Biochemist: The target is the UPF0102 protein U2P91_02715 from Eubacteriales, possibly just one domain of it, and the binder is a nanobody, numbered sequentially along its chain.

Target sequence: MKTHNLKKGKAGEALAVTFLENINHRICQMNYKKPSGEIDLITQDGDTLVFVEVKYRKNLDYGYPREAVNRAKQKRIAKTALWYLKEKQLDDVSVRFDVIEIYYGLDGEQVINHFENAFSF

Starting nanobody: QVQLQESGGGLVQAGGSLRLSCAASGSIFSIRIVGWYRQAPGKQRELLASILSDGDTDYADSVKDRFTISRDNAKNTVYLQINSLKPEDTAVYYCNSLGPGDESASGLYWGQGTQVTVSS

What does the site look like?

Structural biologist: A target helix presents Lys75, Ala78, Lys79, Leu82, Trp83 and Lys86, mixing positive charge with greasy surface. A loop bearing Asp91 leads into a strand with Val95 and Phe97, and the terminal Phe121 lies nearby. The nanobody's CDR1 and CDR2 meet the helix, CDR3 meets the strand, and the framework reaches both helix and loop. All structures and binding outcomes here are computed predictions, not measurements.

Biochemist: What does p.Leu52Trp do in CDR2?

Structural biologist: It is predicted to weaken binding, so the starting design stays the current lead. Leu52 rests against target Lys75 and Lys79, whose long carbon stems suit a greasy neighbour. Tryptophan may be too bulky there, but the model cannot place this candidate reliably.

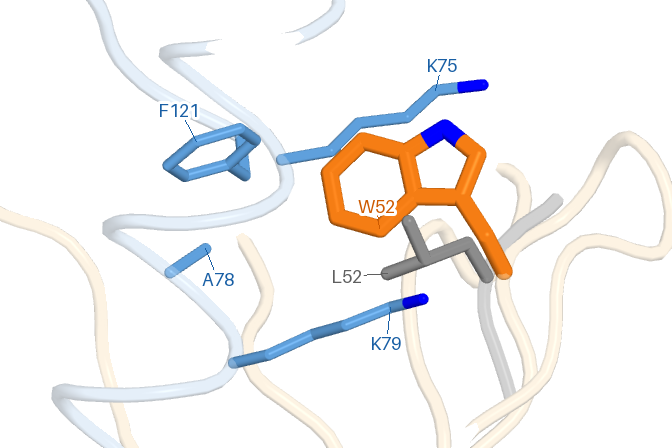
The p.Leu52Trp edit near target Lys75, Ala78, Lys79 and Phe121, with the old side chain gray, the new one orange and target residues blue. The close-ups each come from a single predicted structure, whose polar contacts are dashed; the description keeps to bonds found in a majority of the models.

Biochemist: And p.Ile33Leu, in CDR1?

Structural biologist: This is a better predicted binder and becomes the current lead. Isoleucine touches target Ala78, Lys79 and Leu82. Leucine keeps only Ala78 and Leu82, while binder Asp56 gains contact with target Lys75. Moving the side chain's branch away from the backbone may fit this hydrophobic patch more comfortably.

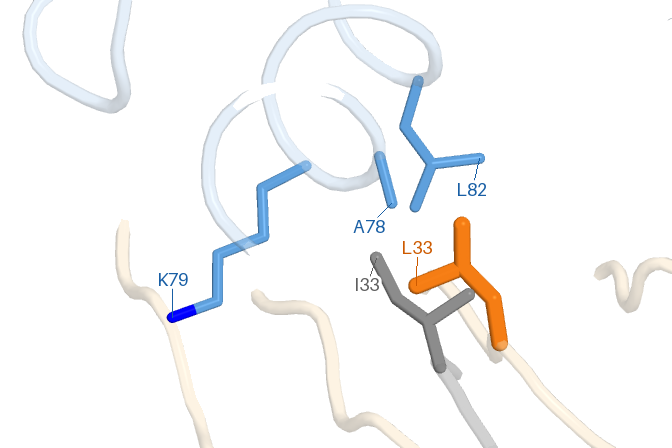
The p.Ile33Leu edit with target Ala78, Lys79 and Leu82.

Biochemist: What about p.Asn96Asp, at the base of CDR3?

Structural biologist: The model ranks it far worse and finds no convincing arrangement for the complex. Asn96 only grazes target Leu82. Aspartate is similar in size, so the likely cost is burying a charge beside a hydrophobic residue.

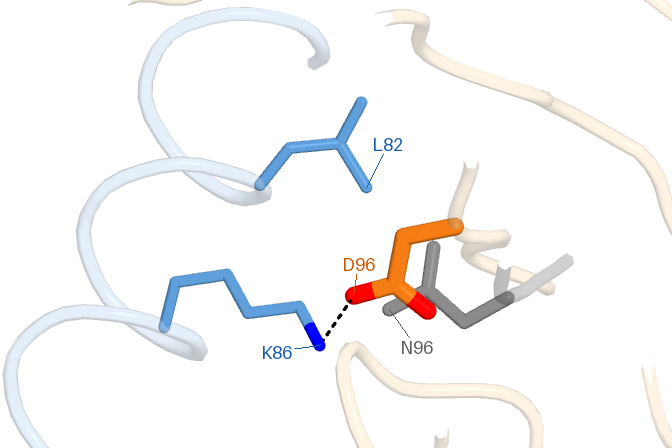
The p.Asn96Asp edit with target Leu82 and Lys86.

Biochemist: How does p.Ser106Ile fare, further along CDR3?

Structural biologist: It is a poorer predicted binder. Ser106 makes a backbone-to-backbone hydrogen bond with target Val95. Isoleucine could in principle keep that bond, and with its placement uncertain, the contacts do not explain the loss.

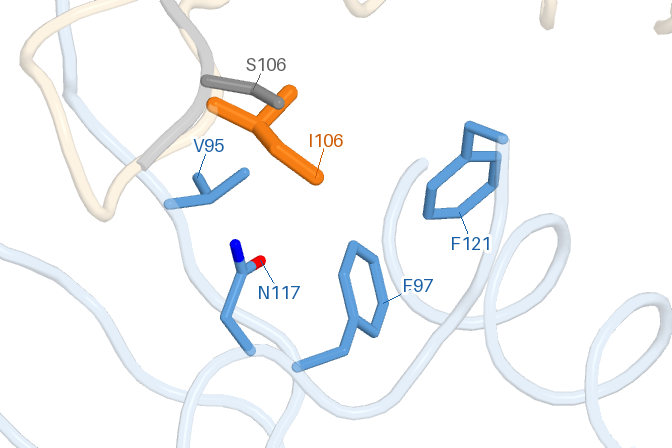
The p.Ser106Ile edit with target Val95, Phe97, Asn117 and Phe121.

Biochemist: Back in CDR2, what does p.Leu52Ala do?

Structural biologist: Binding is predicted to weaken, and no dependable pose emerges. In the current lead, Leu52 leans on target Lys75, which alanine is probably too short to reach. Since tryptophan also loses ground, the position seems to prefer a medium-sized hydrophobic side chain.

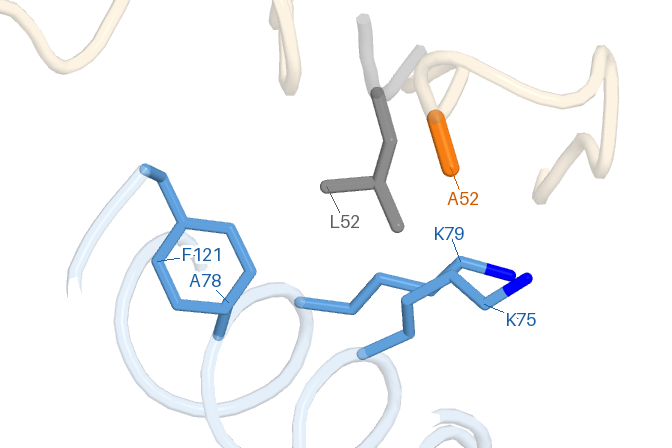
The p.Leu52Ala edit with target Lys75, Ala78, Lys79 and Phe121.

Biochemist: And p.Asp54Tyr, in the same loop?

Structural biologist: That is predicted to be very damaging. Asp54 forms a salt bridge with target Lys75, which neutral tyrosine cannot replace. The candidate's pose is unresolved, but the result suggests that this lysine-rich helix rewards a negative charge here.

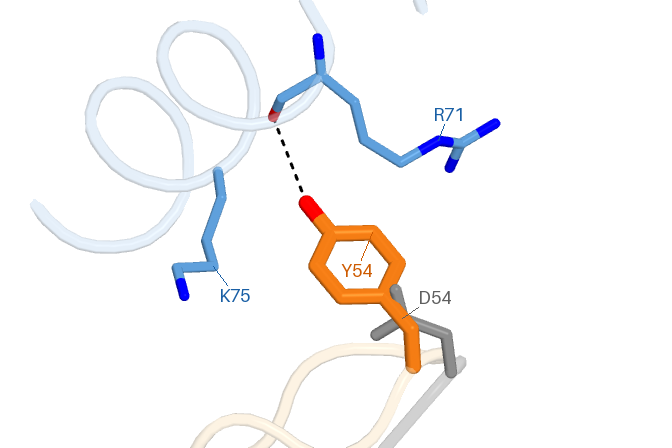
The p.Asp54Tyr edit with target Arg71 and Lys75.

Biochemist: What happens with p.Ser50Asp, at the start of CDR2?

Structural biologist: By the model, it is much less likely to bind. Ser50 just brushes target Lys79 and Leu82, and the aspartate version has no trustworthy pose. Despite the nearby lysine, a larger, charged group may be hard to accommodate so close to the leucine.

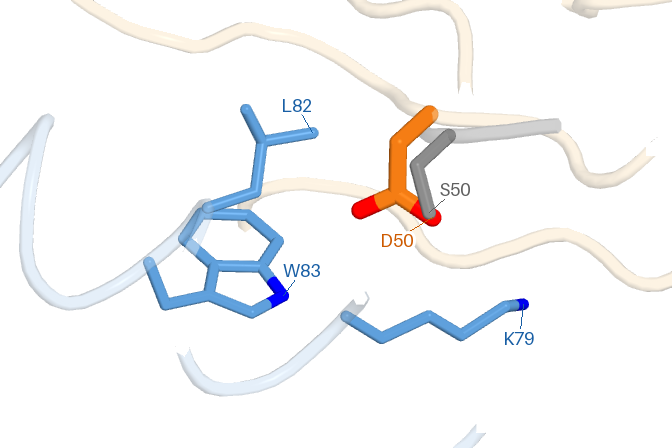
The p.Ser50Asp edit with target Lys79, Leu82 and Trp83.

Biochemist: How about p.Ala105Lys, in CDR3?

Structural biologist: It ranks worse. Ala105 lies lightly against target Thr48, Ser94 and Val95. A long, charged side chain might crowd those strands, though the model does not settle on a position for this candidate.

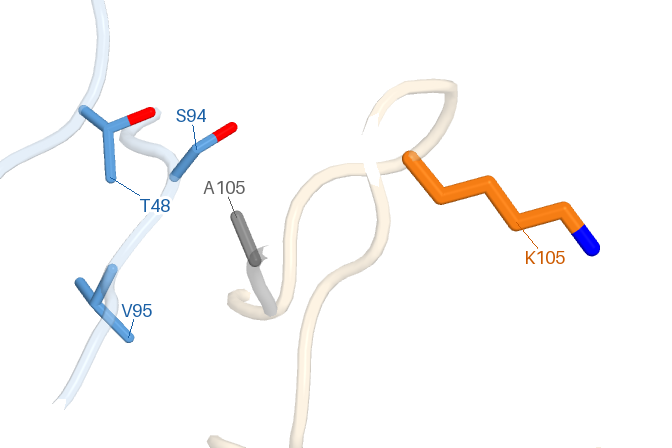
The p.Ala105Lys edit, laid onto the earlier design's pose, with target Thr48, Ser94 and Val95.

Biochemist: What does p.Leu98Ile do in that loop?

Structural biologist: It is predicted to weaken binding sharply. Leu98 nestles against target Val95, while the isoleucine candidate cannot be positioned with confidence. The two residues are equally large and similarly greasy, so branching next to the backbone may spoil the fit or the loop's shape.

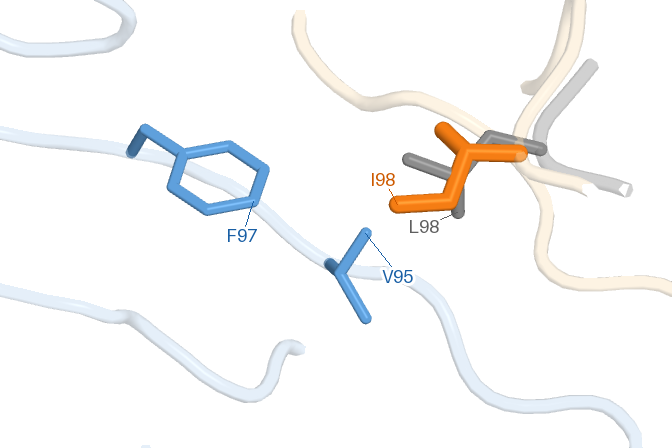
The p.Leu98Ile edit with target Val95 and Phe97.

Biochemist: Returning to CDR1, what about p.Leu33Tyr?

Structural biologist: This is a far poorer predicted binder, with no reliable pose. Leu33 fits against target Ala78 and Leu82. That patch accepts isoleucine and favors leucine, so a rigid ring with a polar tip is probably more than it can hold.

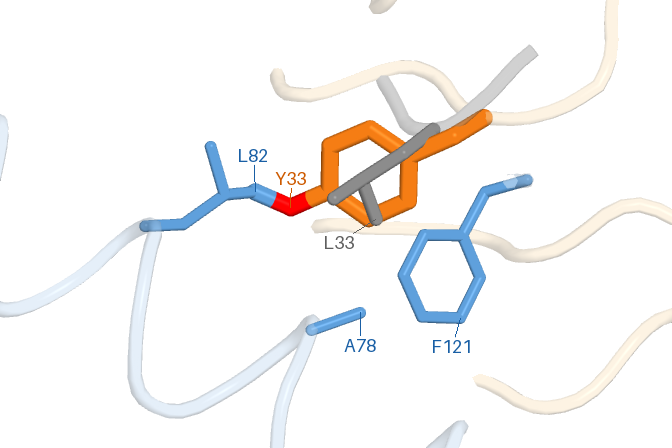
The p.Leu33Tyr edit with target Ala78, Leu82 and Phe121.

Biochemist: And p.Ser106Trp, in CDR3?

Structural biologist: It is predicted to strengthen binding and becomes the current lead. Tryptophan keeps serine's backbone bond to target Val95, packs against target Val95, Phe97 and Phe121, and hydrogen-bonds to target Asn117. Elsewhere, binder Asp58 gains a hydrogen bond to target Trp83. Binder Asp56 loses contact with target Lys75, binder Leu98 leaves target Val95, and binder Leu108 loses a backbone bond to target Val93. Given the isoleucine result, greasiness alone seems insufficient: the broad ring's reach and hydrogen bonding probably matter.

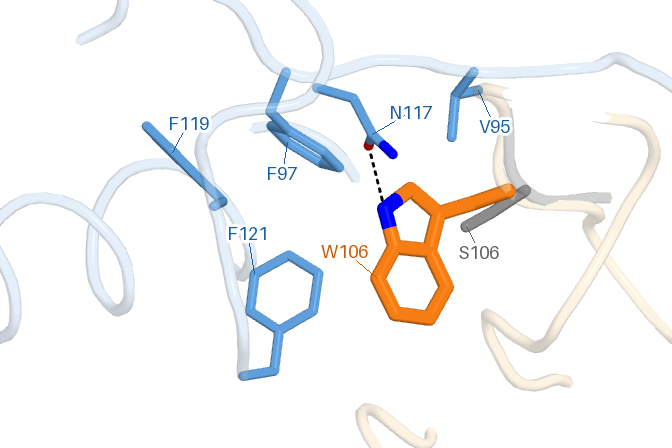
The p.Ser106Trp edit with target Val95, Phe97, Asn117, Phe119 and Phe121.

Biochemist: What comes of p.Ser50His, in CDR2?

Structural biologist: It ranks far worse. Where serine hardly meets the helix, histidine presses on target Lys79, Leu82 and Trp83, and binder Leu47 loses its contact with that leucine. Together with the aspartate result, this suggests a tight space that needs a small residue.

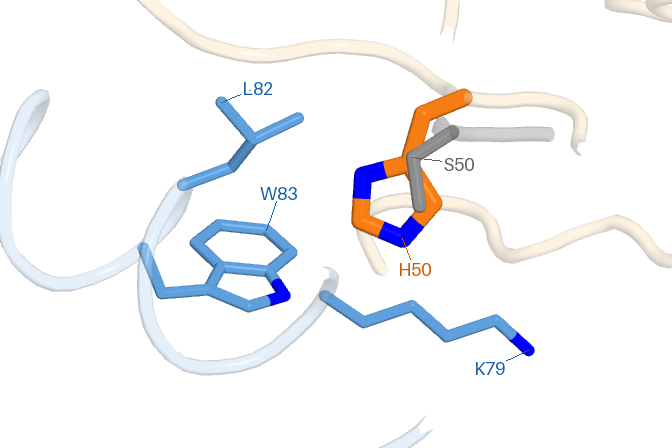
The p.Ser50His edit with target Lys79, Leu82 and Trp83.

Biochemist: How does p.Ser104Arg do in CDR3?

Structural biologist: The edit is predicted to be advantageous, and the current lead now carries it. Serine only skims target Arg96 and Asn117, whereas arginine forms a salt bridge with target Glu116. Its length presumably brings a positive charge to an acid that serine leaves unused.

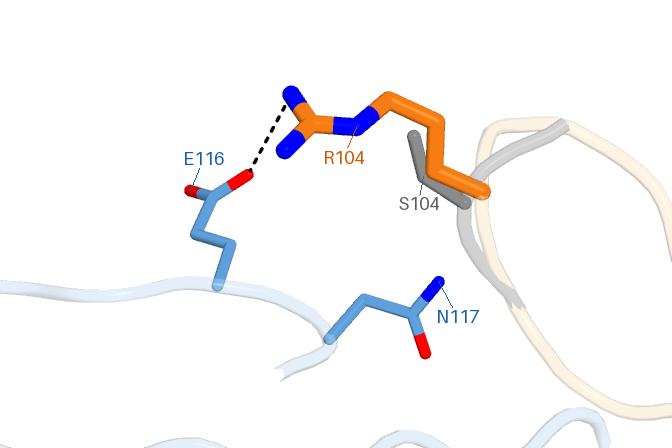
The p.Ser104Arg edit with target Glu116 and Asn117.

Biochemist: And next door, p.Ala105Gln?

Structural biologist: The model makes it much less likely to bind. Glutamine turns alanine's faint contacts into packing on target Thr48 and Ser94, plus a hydrogen bond to Thr48, so the contacts alone do not explain the drop. As lysine also ranks worse, this position may need to stay small.

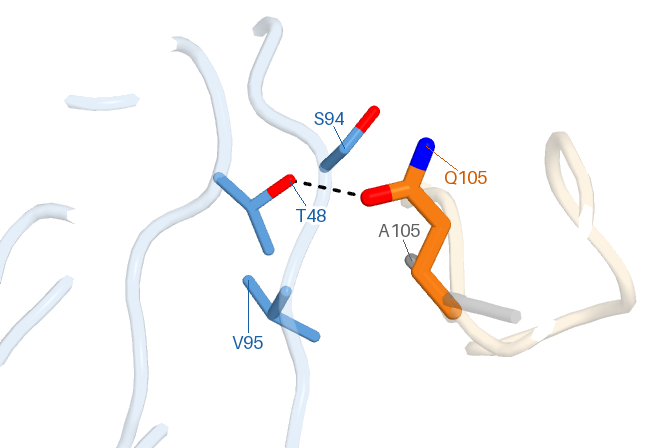
The p.Ala105Gln edit with target Thr48, Ser94 and Val95.

Biochemist: What about p.Ser53Thr, in CDR2?

Structural biologist: It ranks better and takes over as the current lead. Serine and threonine both make only glancing contact with target Phe121, but binder Thr57 gains a hydrogen bond from its backbone to target Lys79. The added methyl group may steady the loop, an indirect effect that the contacts cannot establish.

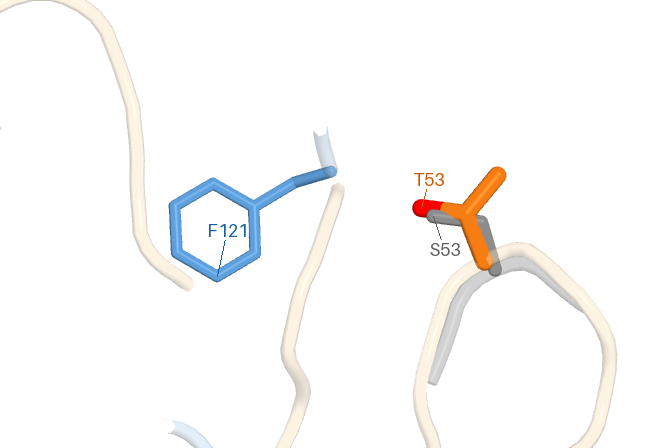
The p.Ser53Thr edit with target Phe121.

Biochemist: What does p.Pro100Arg do in CDR3?

Structural biologist: Predicted binding is much weaker. Proline has no lasting target contact, and arginine scarcely reaches target Asn117. Binder Arg32 gains a hydrogen bond to the backbone of target Phe121, binder Tyr37 meets target Lys86, and the backbone of binder Glu103 bonds to Asn117. However, binder Asp56 loses its packing on target Lys75, and binder Thr57 and Asp58 lose their contacts with target Lys79. Proline may hold CDR3 in a shape that keeps the whole nanobody well seated.

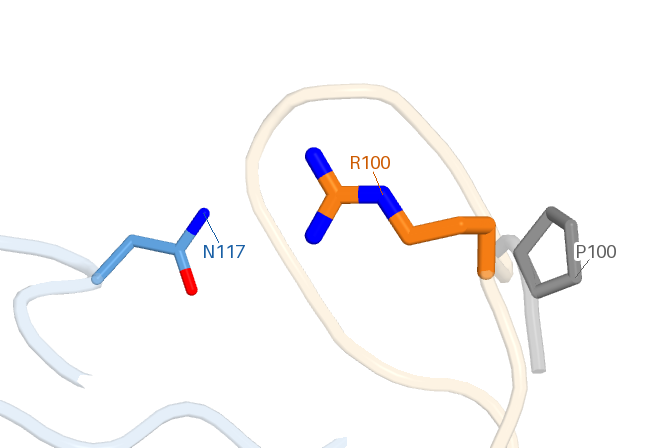
The p.Pro100Arg edit with target Asn117.

Biochemist: And p.Glu103Pro, in the same loop?

Structural biologist: It is predicted to be tolerated, ranking about the same, so the current lead stands. Neither residue touches the target consistently, which may explain the indifference. Binder Leu98 loses contact with target Phe97 at no evident cost.

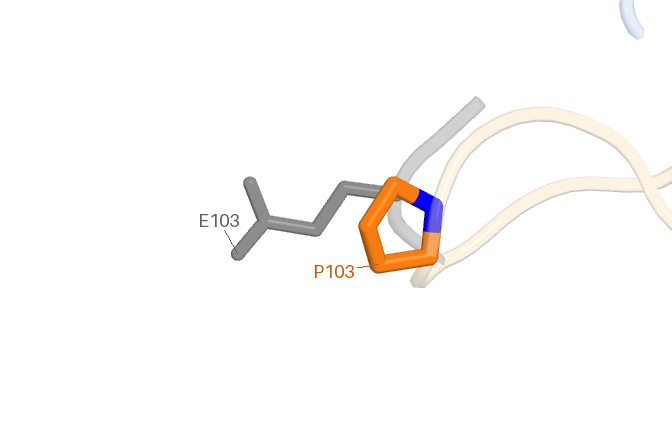
The p.Glu103Pro edit, with no target residue close enough to be drawn.

Biochemist: Which design comes out best overall?

Structural biologist: The one carrying p.Ile33Leu, p.Ser53Thr, p.Ser104Arg and p.Ser106Trp. It ranks far better than the start, and its interface is predicted with confidence.

Final nanobody: QVQLQESGGGLVQAGGSLRLSCAASGSIFSIRLVGWYRQAPGKQRELLASILTDGDTDYADSVKDRFTISRDNAKNTVYLQINSLKPEDTAVYYCNSLGPGDERAWGLYWGQGTQVTVSS

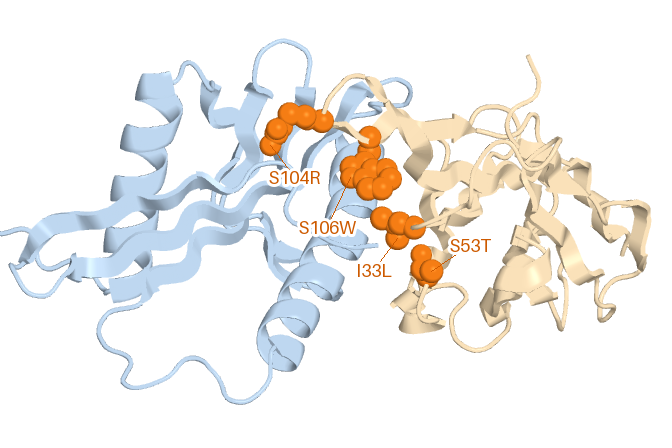
The whole final complex, with the target pale blue, the binder pale orange and side chains that differ from the start as orange spheres.

Biochemist: So what does this target want from a binder?

Structural biologist: Along the helix, the predictions favor medium-sized hydrophobic residues with acids beside them. Binder Leu33 covers target Ala78 and Leu82, binder Leu52 lies on target Lys75 and Lys79, and binder Asp54 and Asp56 pair with those lysines. Threonine is preferred to serine at binder position 53.

At the strand, they favor a large aromatic at binder position 106, keeping the backbone bond to target Val95 while covering target Phe97 and Phe121. Leucine suits binder position 98, and arginine at 104 reaches target Glu116. The framework also contributes, though no edit probes it: binder Leu47 sits on target Leu82 and Trp83, and binder Arg45 and Trp110 engage target Asp91.

The predictions argue against enlarging binder Ser50 or Ala105, placing an acid at 96, giving up the acid at 54 or the proline at 100, using aromatics at 33 or 52, shrinking 52, or putting isoleucine at 98 or 106. They favor side chains that fit the available space, since added contacts alone do not ensure a better predicted binder.